# Nanobody design against a Streptomyces DUF6299 family protein

Target sequence: MSAAPTGTVSTDGTVTVFGAYRCSPSSGPGPVFVASSVRVGEVRHGIGGTPATCDGVEHTWVNQDKLVLGAPVAPGPAEVEATLVHLDTGSGLPMPSIIATNRHEIELRPAKG

Starting nanobody, numbered sequentially along the chain: EVQLVESGGGLVQPGRSLTLSCAASGFTSSNNNGGWYRQAPGKQRELVAAILEDVTYEIDSVRGRFTISRDNAKNSIYLQMNSLRPEDTALYYCARFIIDVRRGTIYFYWGQGTQVTVSS

In silico complex, binder last:
């Protein structure tokens, strides 16, 4: 899976990150999600979640969230982490597990209305 | 130190509603990924509902009756339980999930549990 080298932040604190993923059909039941976060300075912020389609085909993901806690996130350098997570509901105590990850530096740019 | 405090349990008649709350301390204020699990006497703990960012999941036996939600400003997740049945009687546990990409793992934190008893 991948994340784009840029994302956006609007004046109201809405952060948007995006990328691509591919995953094979799972043998276990339960949902798969694209989770993402951005680290600005020393603070990591969760950025929404998107359901994933695991059919062996490459798909895009776009995660967006309004960050309302802590200091406002400003445009500038950040670190994105994107993760495919499976909540396997077919085994004993269902717990989320990581399928794939991507982590790298990005530039958050101002969003236009 | 991460601490989870469940509240909202109690004794209610069938058909009534309860709202469970799980407040966290010791976390950063970034997100509230987690779930609700339950354990009836003599049974294994089972998932009831999970929330990962904006995506929710509820097991089939509670779908349409229970709804998981979050409030990031209060660092909390909730379980709204409607149309309660005697079969829902259990100790309900909050769990919180922290994804650590650098280590490739997910950390789990458990609350102490809040009792829900549904009885005429």
């Amino acid at each position: 899976m991948s994340a784009a080298p840029t994302g956006t932040v609007s004046t109201d604190g809405t952060v948007t990150v995006f990328g691509a993923y591919r995953c094979s059909p799972s043998s276990g039941p339960g949902p798969v999600f694209v989770a993402s976060s951005v680290r600005v300075g020393e603070v990591r912020h969760g950025i929404g979640g998107t359901p994933a389609t695991c059919d062996g085909v490459e798909h895009t993901w776009v995660n967006q969230d309004k960050l309302v806690l802590g200091a406002p996130v400003a445009p500038g350098p950040a670190e994105v982490e994107a993760t495919l997570v499976h909540l396997d509901t077919g085994s004993g105590l269902p717990m989320p597990s990581i399928i794939a990850t991507n982590r790298h530096e990005i530039e958050l740019r101002p969003a236009k209305g | 130190e991460v601490q989870l405090v469940e509240s909202g349990g109690g004794l209610v008649q069938p058909g009534r509603s309860l709202t469970l709350s799980c407040a966290a301390s010791g976390f950063t204020s970034s997100n509230n990924n987690g779930g609700w699990y339950r354990q009836a006497p003599g049974k294994q703990r089972e998932l009831v509902a999970a929330i990962l960012e904006d995506v929710t999941y509820e097991i089939d036996s509670v779908r349409g009756r229970f709804t998981i939600s979050r409030d990031n400003a209060k660092n909390s997740i909730y379980l709204q339980m409607n149309s309660l049945r005697p079969e829902d009687t259990a100790l309900y546990y909050c769990a919180r999930f922290i994804i650590d990409v650098r280590r490739g793992t997910i950390y789990f934190y458990w609350g102490q549990g809040t009792q829900v008893t549904v009885s005429s």

All structures and outcomes here are computed predictions, and none has been measured in an experiment.

## CDR3 and the target strand at Pro96

Step 1 makes the mutation p.Ile106Leu in the binder's CDR3, which is predicted to impair binding severely. In the starting design, Ile106 rests against target Pro96, Ser97 and Ile98. The variant has no reliable placement on the target, so its contacts cannot be read. Leucine has the same size and similar hydrophobicity but branches farther from the backbone, which suggests that this site is sensitive to shape.

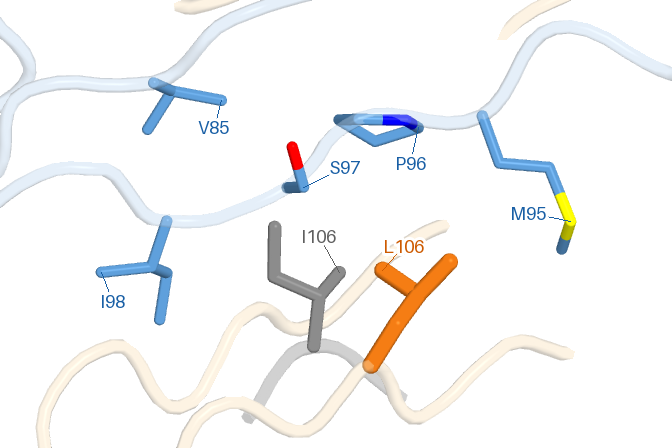
Binder p.Ile106Leu laid onto the earlier pose, with the old side chain in gray, the new one in orange and target Val85 and Met95 to Ile98 in blue. Throughout, dashed lines are the polar contacts of just the one model drawn; the description keeps to bonds found in a majority of the models.

Step 2 combines p.Arg102Tyr and p.Ile106Thr, and predicted binding falls far below that of the starting design. Binder Arg102 originally lies against target Arg103 despite their shared positive charge. Tyrosine removes that charge, while threonine keeps the branching of Ile106 in a smaller, more polar side chain. Again no dependable pose emerges, and the loss cannot be assigned to either mutation alone. Both are dropped.

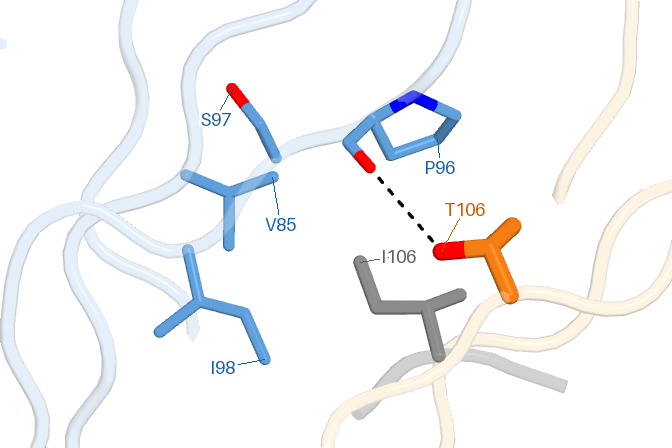
Binder p.Ile106Thr with target Val85, Pro96, Ser97 and Ile98.

## CDR2 and the base of CDR3

In step 3, p.Val55Ala is predicted to improve binding, giving a new best design so far. Binder Val55 in CDR2 touches target Phe33, Gly49, Thr50 and Pro51. Alanine keeps Phe33 and Thr50, and nearby binder Glu53 gains a hydrogen bond to the backbone of target Gly48. A smaller side chain may let CDR2 settle more comfortably against this target loop.

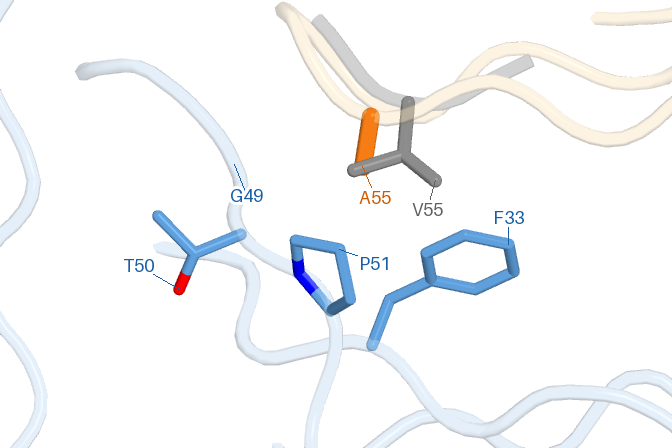
Binder p.Val55Ala beside target Phe33, Gly49, Thr50 and Pro51.

Step 4 adds p.Asp54Glu and p.Phe108Arg, which together leave predicted binding about the same. Binder Asp54 only grazes target Gly48, Gly49 and Gln64, whereas the longer glutamate rests on Gly49. Binder Phe108 lies against target Met95 and Pro96; arginine keeps the former contact and hydrogen bonds to the backbone of the latter. Binder Phe97 also reaches Met95, but CDR2 loses its contacts with target Val85 and Thr50 and its bond to Gly48. The gains and losses may cancel, and neither mutation is kept.

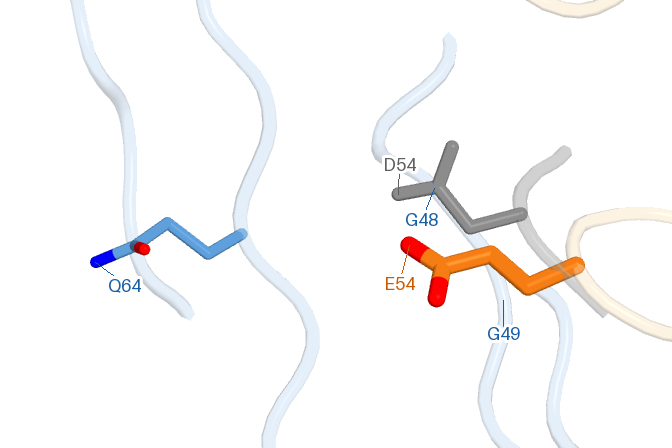
Binder p.Asp54Glu near target Gly48, Gly49 and Gln64.

The pair in step 5, p.Leu52Val and p.Phe97Trp, is predicted to improve binding and joins Ala55 in the best design so far. At binder position 52, valine keeps target Phe33 and trades Val85 for Ala35. At position 97, the larger tryptophan ring keeps target Pro96 and extends to Leu87. Binder Ser30 now bonds to the backbone of target Gly46 through its own backbone, while binder Glu53 loses its bond to Gly48. A better fit to the hydrophobic surface is plausible, though neither mutation can take the credit alone.

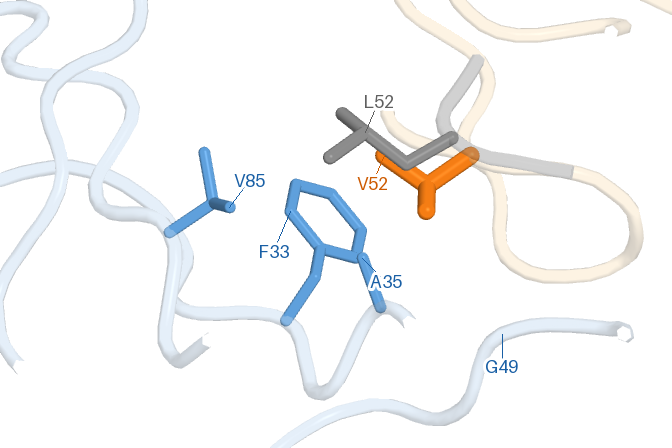
Binder p.Leu52Val with target Phe33, Ala35, Gly49 and Val85.

## CDR1 and the tip of CDR3

Step 6, p.Thr28Tyr, makes little difference to predicted binding and is not kept. Neither side chain at this CDR1 position stays in contact with the target, so the added ring seems to have nothing to grip. Binder Ser29 loses its contact with target Arg44, and binder Ser30 its backbone bond to target Gly46, at no evident cost.

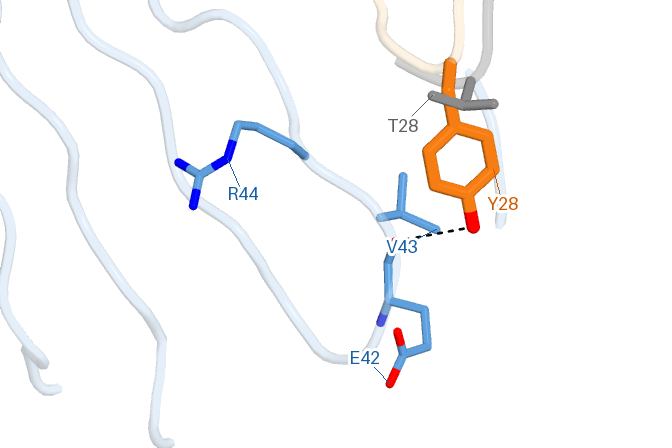
Binder p.Thr28Tyr with target Glu42, Val43 and Arg44.

With p.Val101Ala in step 7, predicted binding is essentially unchanged. Binder Val101 touches target Glu81, Thr101 and Arg103, while alanine reaches only Glu81. The additional contacts of valine therefore appear dispensable, although it stays in the best design so far.

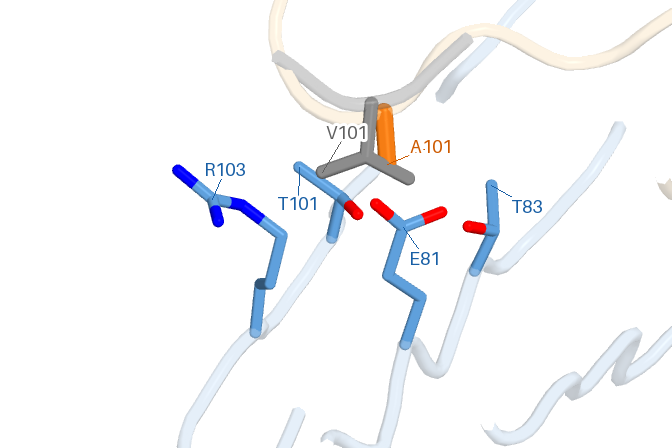
Binder p.Val101Ala beside target Glu81, Thr83, Thr101 and Arg103.

Step 8 makes p.Val101His, which is predicted to impair binding greatly. Histidine forms hydrogen bonds to target Glu81, Thr83 and Thr101 but gives up valine's contact with Arg103. Elsewhere, binder Trp97 leaves target Leu87, and CDR1 loses contacts with target Arg44 and Gly46. Accommodating the bulky ring may shift the rest of the binder, costing more than the new bonds return. Valine stays.

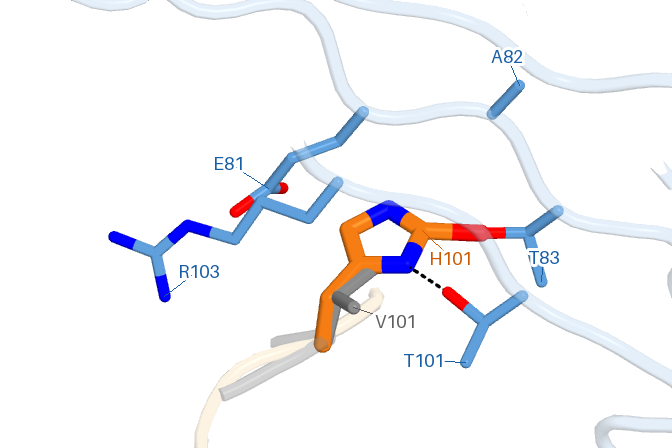
Binder p.Val101His among target Glu81, Ala82, Thr83, Thr101 and Arg103.

## Contacts around target Thr89 to Ile98

In step 9, p.Tyr57Met sharply impairs predicted binding and is discarded. Binder Tyr57 in CDR2 sits against target Pro31 and Thr89. Methionine instead meets target Met95, with the binder in a different pose. Aromatic rings stack well on proline, so the tyrosine may help set the binder's orientation in a way that a flexible chain cannot.

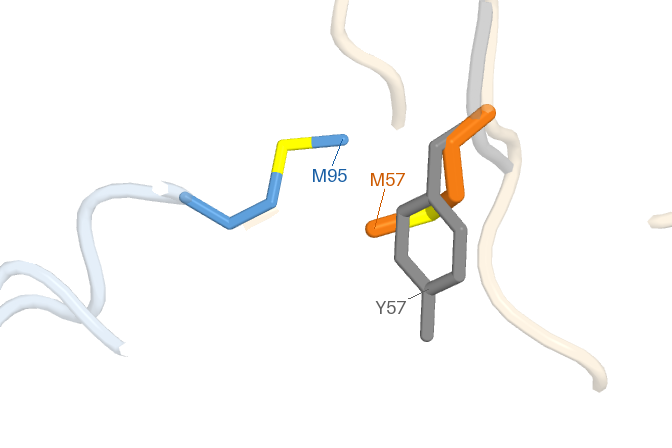
Binder p.Tyr57Met near target Met95, with the old binder laid onto the new pose.

Step 10 tests p.Ile106Gln, and the predicted impairment is large. Glutamine touches target Pro96 and hydrogen bonds to its backbone, but loses isoleucine's contacts with Ser97 and Ile98. Binder Val52 also leaves target Ala35, and CDR1 loses contacts with target Arg44 and Gly46. Taken with the leucine and threonine variants, this suggests that the site needs both the shape and the hydrophobicity of isoleucine, which is retained.

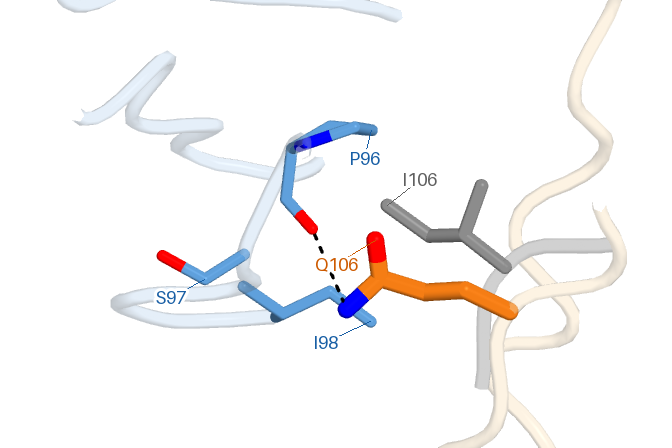
Binder p.Ile106Gln alongside target Pro96, Ser97 and Ile98.

Step 11 pairs p.Thr28Glu with p.Tyr57Ile and is predicted to impair binding. Binder position 28 still has no lasting contact with the target. Binder Ile57 exchanges the tyrosine's contacts with target Pro31 and Thr89 for Met95, and the pose changes. The resemblance to step 9 points toward position 57, although this pair does not isolate it. Neither mutation is carried forward.

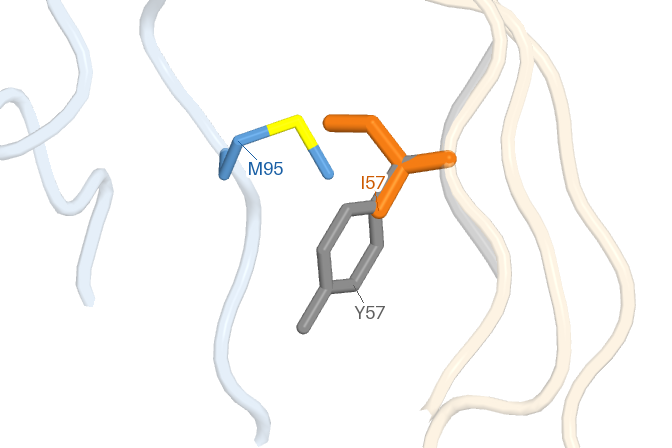
Binder p.Tyr57Ile and target Met95, with the old binder superimposed on the new pose.

On its own in step 12, p.Tyr57Leu also impairs predicted binding and is set aside. Leucine likewise contacts target Met95 in an altered pose, in place of Pro31 and Thr89. Hydrophobic character alone appears unable to replace the tyrosine.

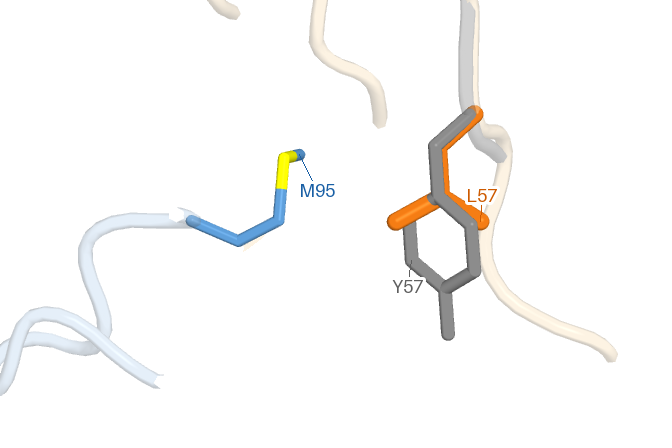
Binder p.Tyr57Leu and target Met95, with the old binder overlaid on the new pose.

## The target loop at Gly48 and the surrounding contacts

Step 13 introduces p.Glu53Gly, which is predicted to improve binding greatly and is carried into the best design so far. Binder Glu53 lies against target Gly46 and Gly48, with its negative charge close to target Asp65. Glycine makes only faint contact with Gly48 and Gly49, but neighboring binder Asp54 gains a backbone-to-backbone hydrogen bond with target Gly49. Removing the side chain probably relieves charge repulsion, and the added room and flexibility may let the backbones pair.

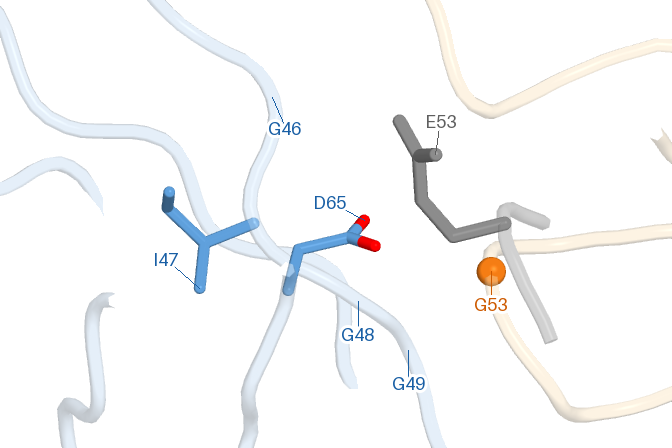
Binder p.Glu53Gly with target Gly46 to Gly49 and Asp65.

Predicted binding holds about level in step 14, which combines p.Ser29Phe and p.Phe108Leu. Binder Ser29 hydrogen bonds to the backbone of target Arg44, whereas phenylalanine lies against target Val43, His45 and Gly70. Binder Leu108 preserves the contacts with target Met95 and Pro96. Binder Asn31 also gains contact with target Gly46 and a bond to the Gly48 backbone. The added contacts bring no clear advantage, and neither mutation is kept.

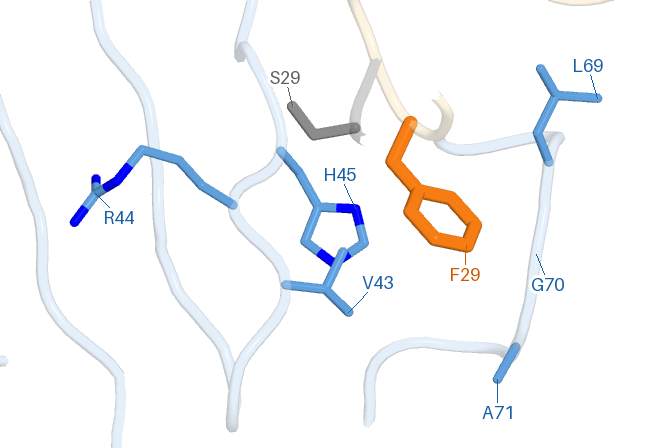
Binder p.Ser29Phe near target Val43 to His45 and Leu69 to Ala71.

Step 15, p.Tyr57Asn, is predicted to impair binding. The shorter, polar asparagine keeps target Pro31 but no longer reaches Thr89, and binder Asp54 loses its backbone bond to target Gly49. New contacts from binder Tyr37 to target Pro94 and from binder Ala50 to target Phe33 apparently do not compensate. As with the other replacements, the tyrosine's ability to span Pro31 and Thr89 seems to matter, and it stays.

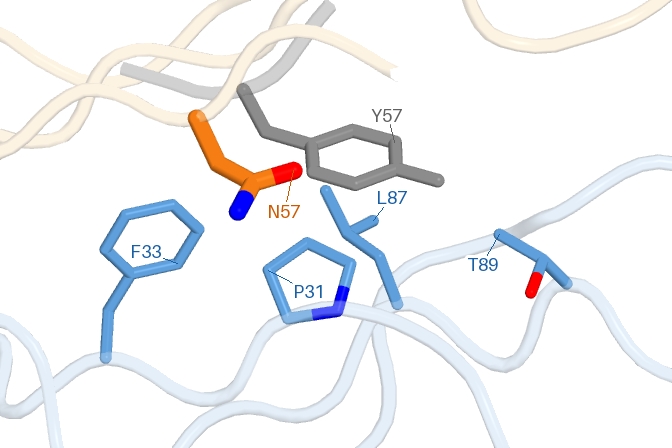
Binder p.Tyr57Asn with target Pro31, Phe33, Leu87 and Thr89.

In step 16, p.Gly104Ala has no appreciable effect on predicted binding and is not adopted. Both glycine and alanine at this CDR3 position merely brush target Ile98. There seems to be room for a methyl group, but little for it to gain.

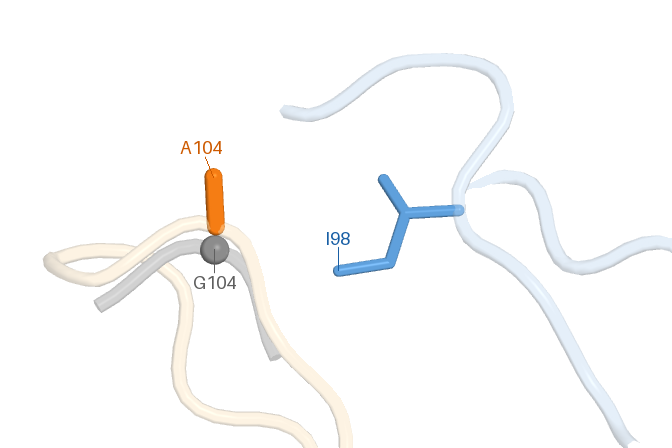
Binder p.Gly104Ala near target Ile98.

Step 17 makes p.Val101Pro, and binding is predicted to be impaired. Proline keeps target Glu81 and picks up Arg44, while losing Thr101 and Arg103. Alanine loses those same contacts without penalty, so the likelier cause is that proline constrains the CDR3 backbone and removes its amide hydrogen. The mutation is dropped.

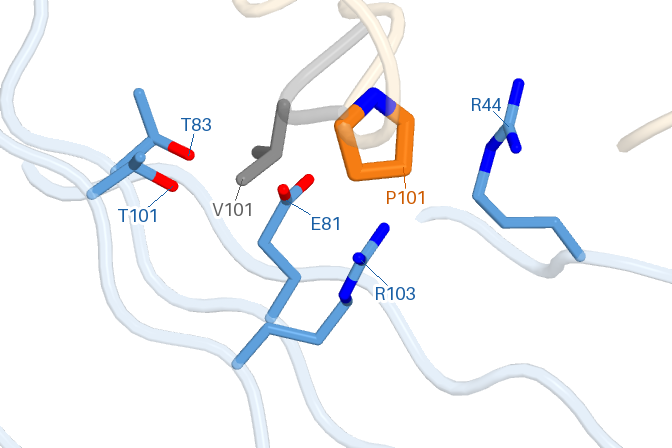
Binder p.Val101Pro with target Arg44, Glu81, Thr83, Thr101 and Arg103.

## The whole interface

The best design overall comes from step 13 and carries p.Leu52Val, p.Glu53Gly, p.Val55Ala and p.Phe97Trp. It is predicted to bind far better than the starting nanobody, and its interface is modelled with confidence.

Final sequence: EVQLVESGGGLVQPGRSLTLSCAASGFTSSNNNGGWYRQAPGKQRELVAAIVGDATYEIDSVRGRFTISRDNAKNSIYLQMNSLRPEDTALYYCARWIIDVRRGTIYFYWGQGTQVTVSS

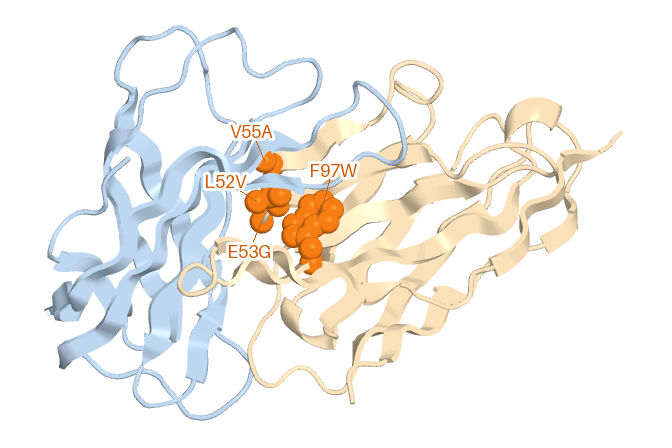
The final complex, with the target in pale blue, the binder in pale orange and the side chains that differ from the start as orange spheres.

The predictions favor a binder that covers the largely hydrophobic target stretch from Leu93 to Ile98, together with Leu87. Binder Trp97, Ile106 and Phe108 do this from CDR3, supported by framework Tyr37, Arg45, Leu47 and Trp110. Position 106 favors isoleucine specifically, while position 108 appears more tolerant, accepting leucine or arginine within paired mutations.

In CDR2, the predictions favor compact residues: valine at 52 against target Phe33 and Ala35, glycine at 53 and alanine at 55, with the Asp54 backbone bonded to target Gly49. Position 57 favors tyrosine across target Pro31 and Thr89. Target Asp65 is met by a salt bridge from binder Arg70 and hydrogen bonds from binder Asn32 and Asn72, and binder position 101 suits a small nonpolar residue such as valine or alanine.

The predictions disfavor an acidic side chain near target Asp65, replacement of binder Tyr57 or Ile106, and histidine or proline at binder position 101. New hydrogen bonds are not expected to help when they come at the expense of hydrophobic fit.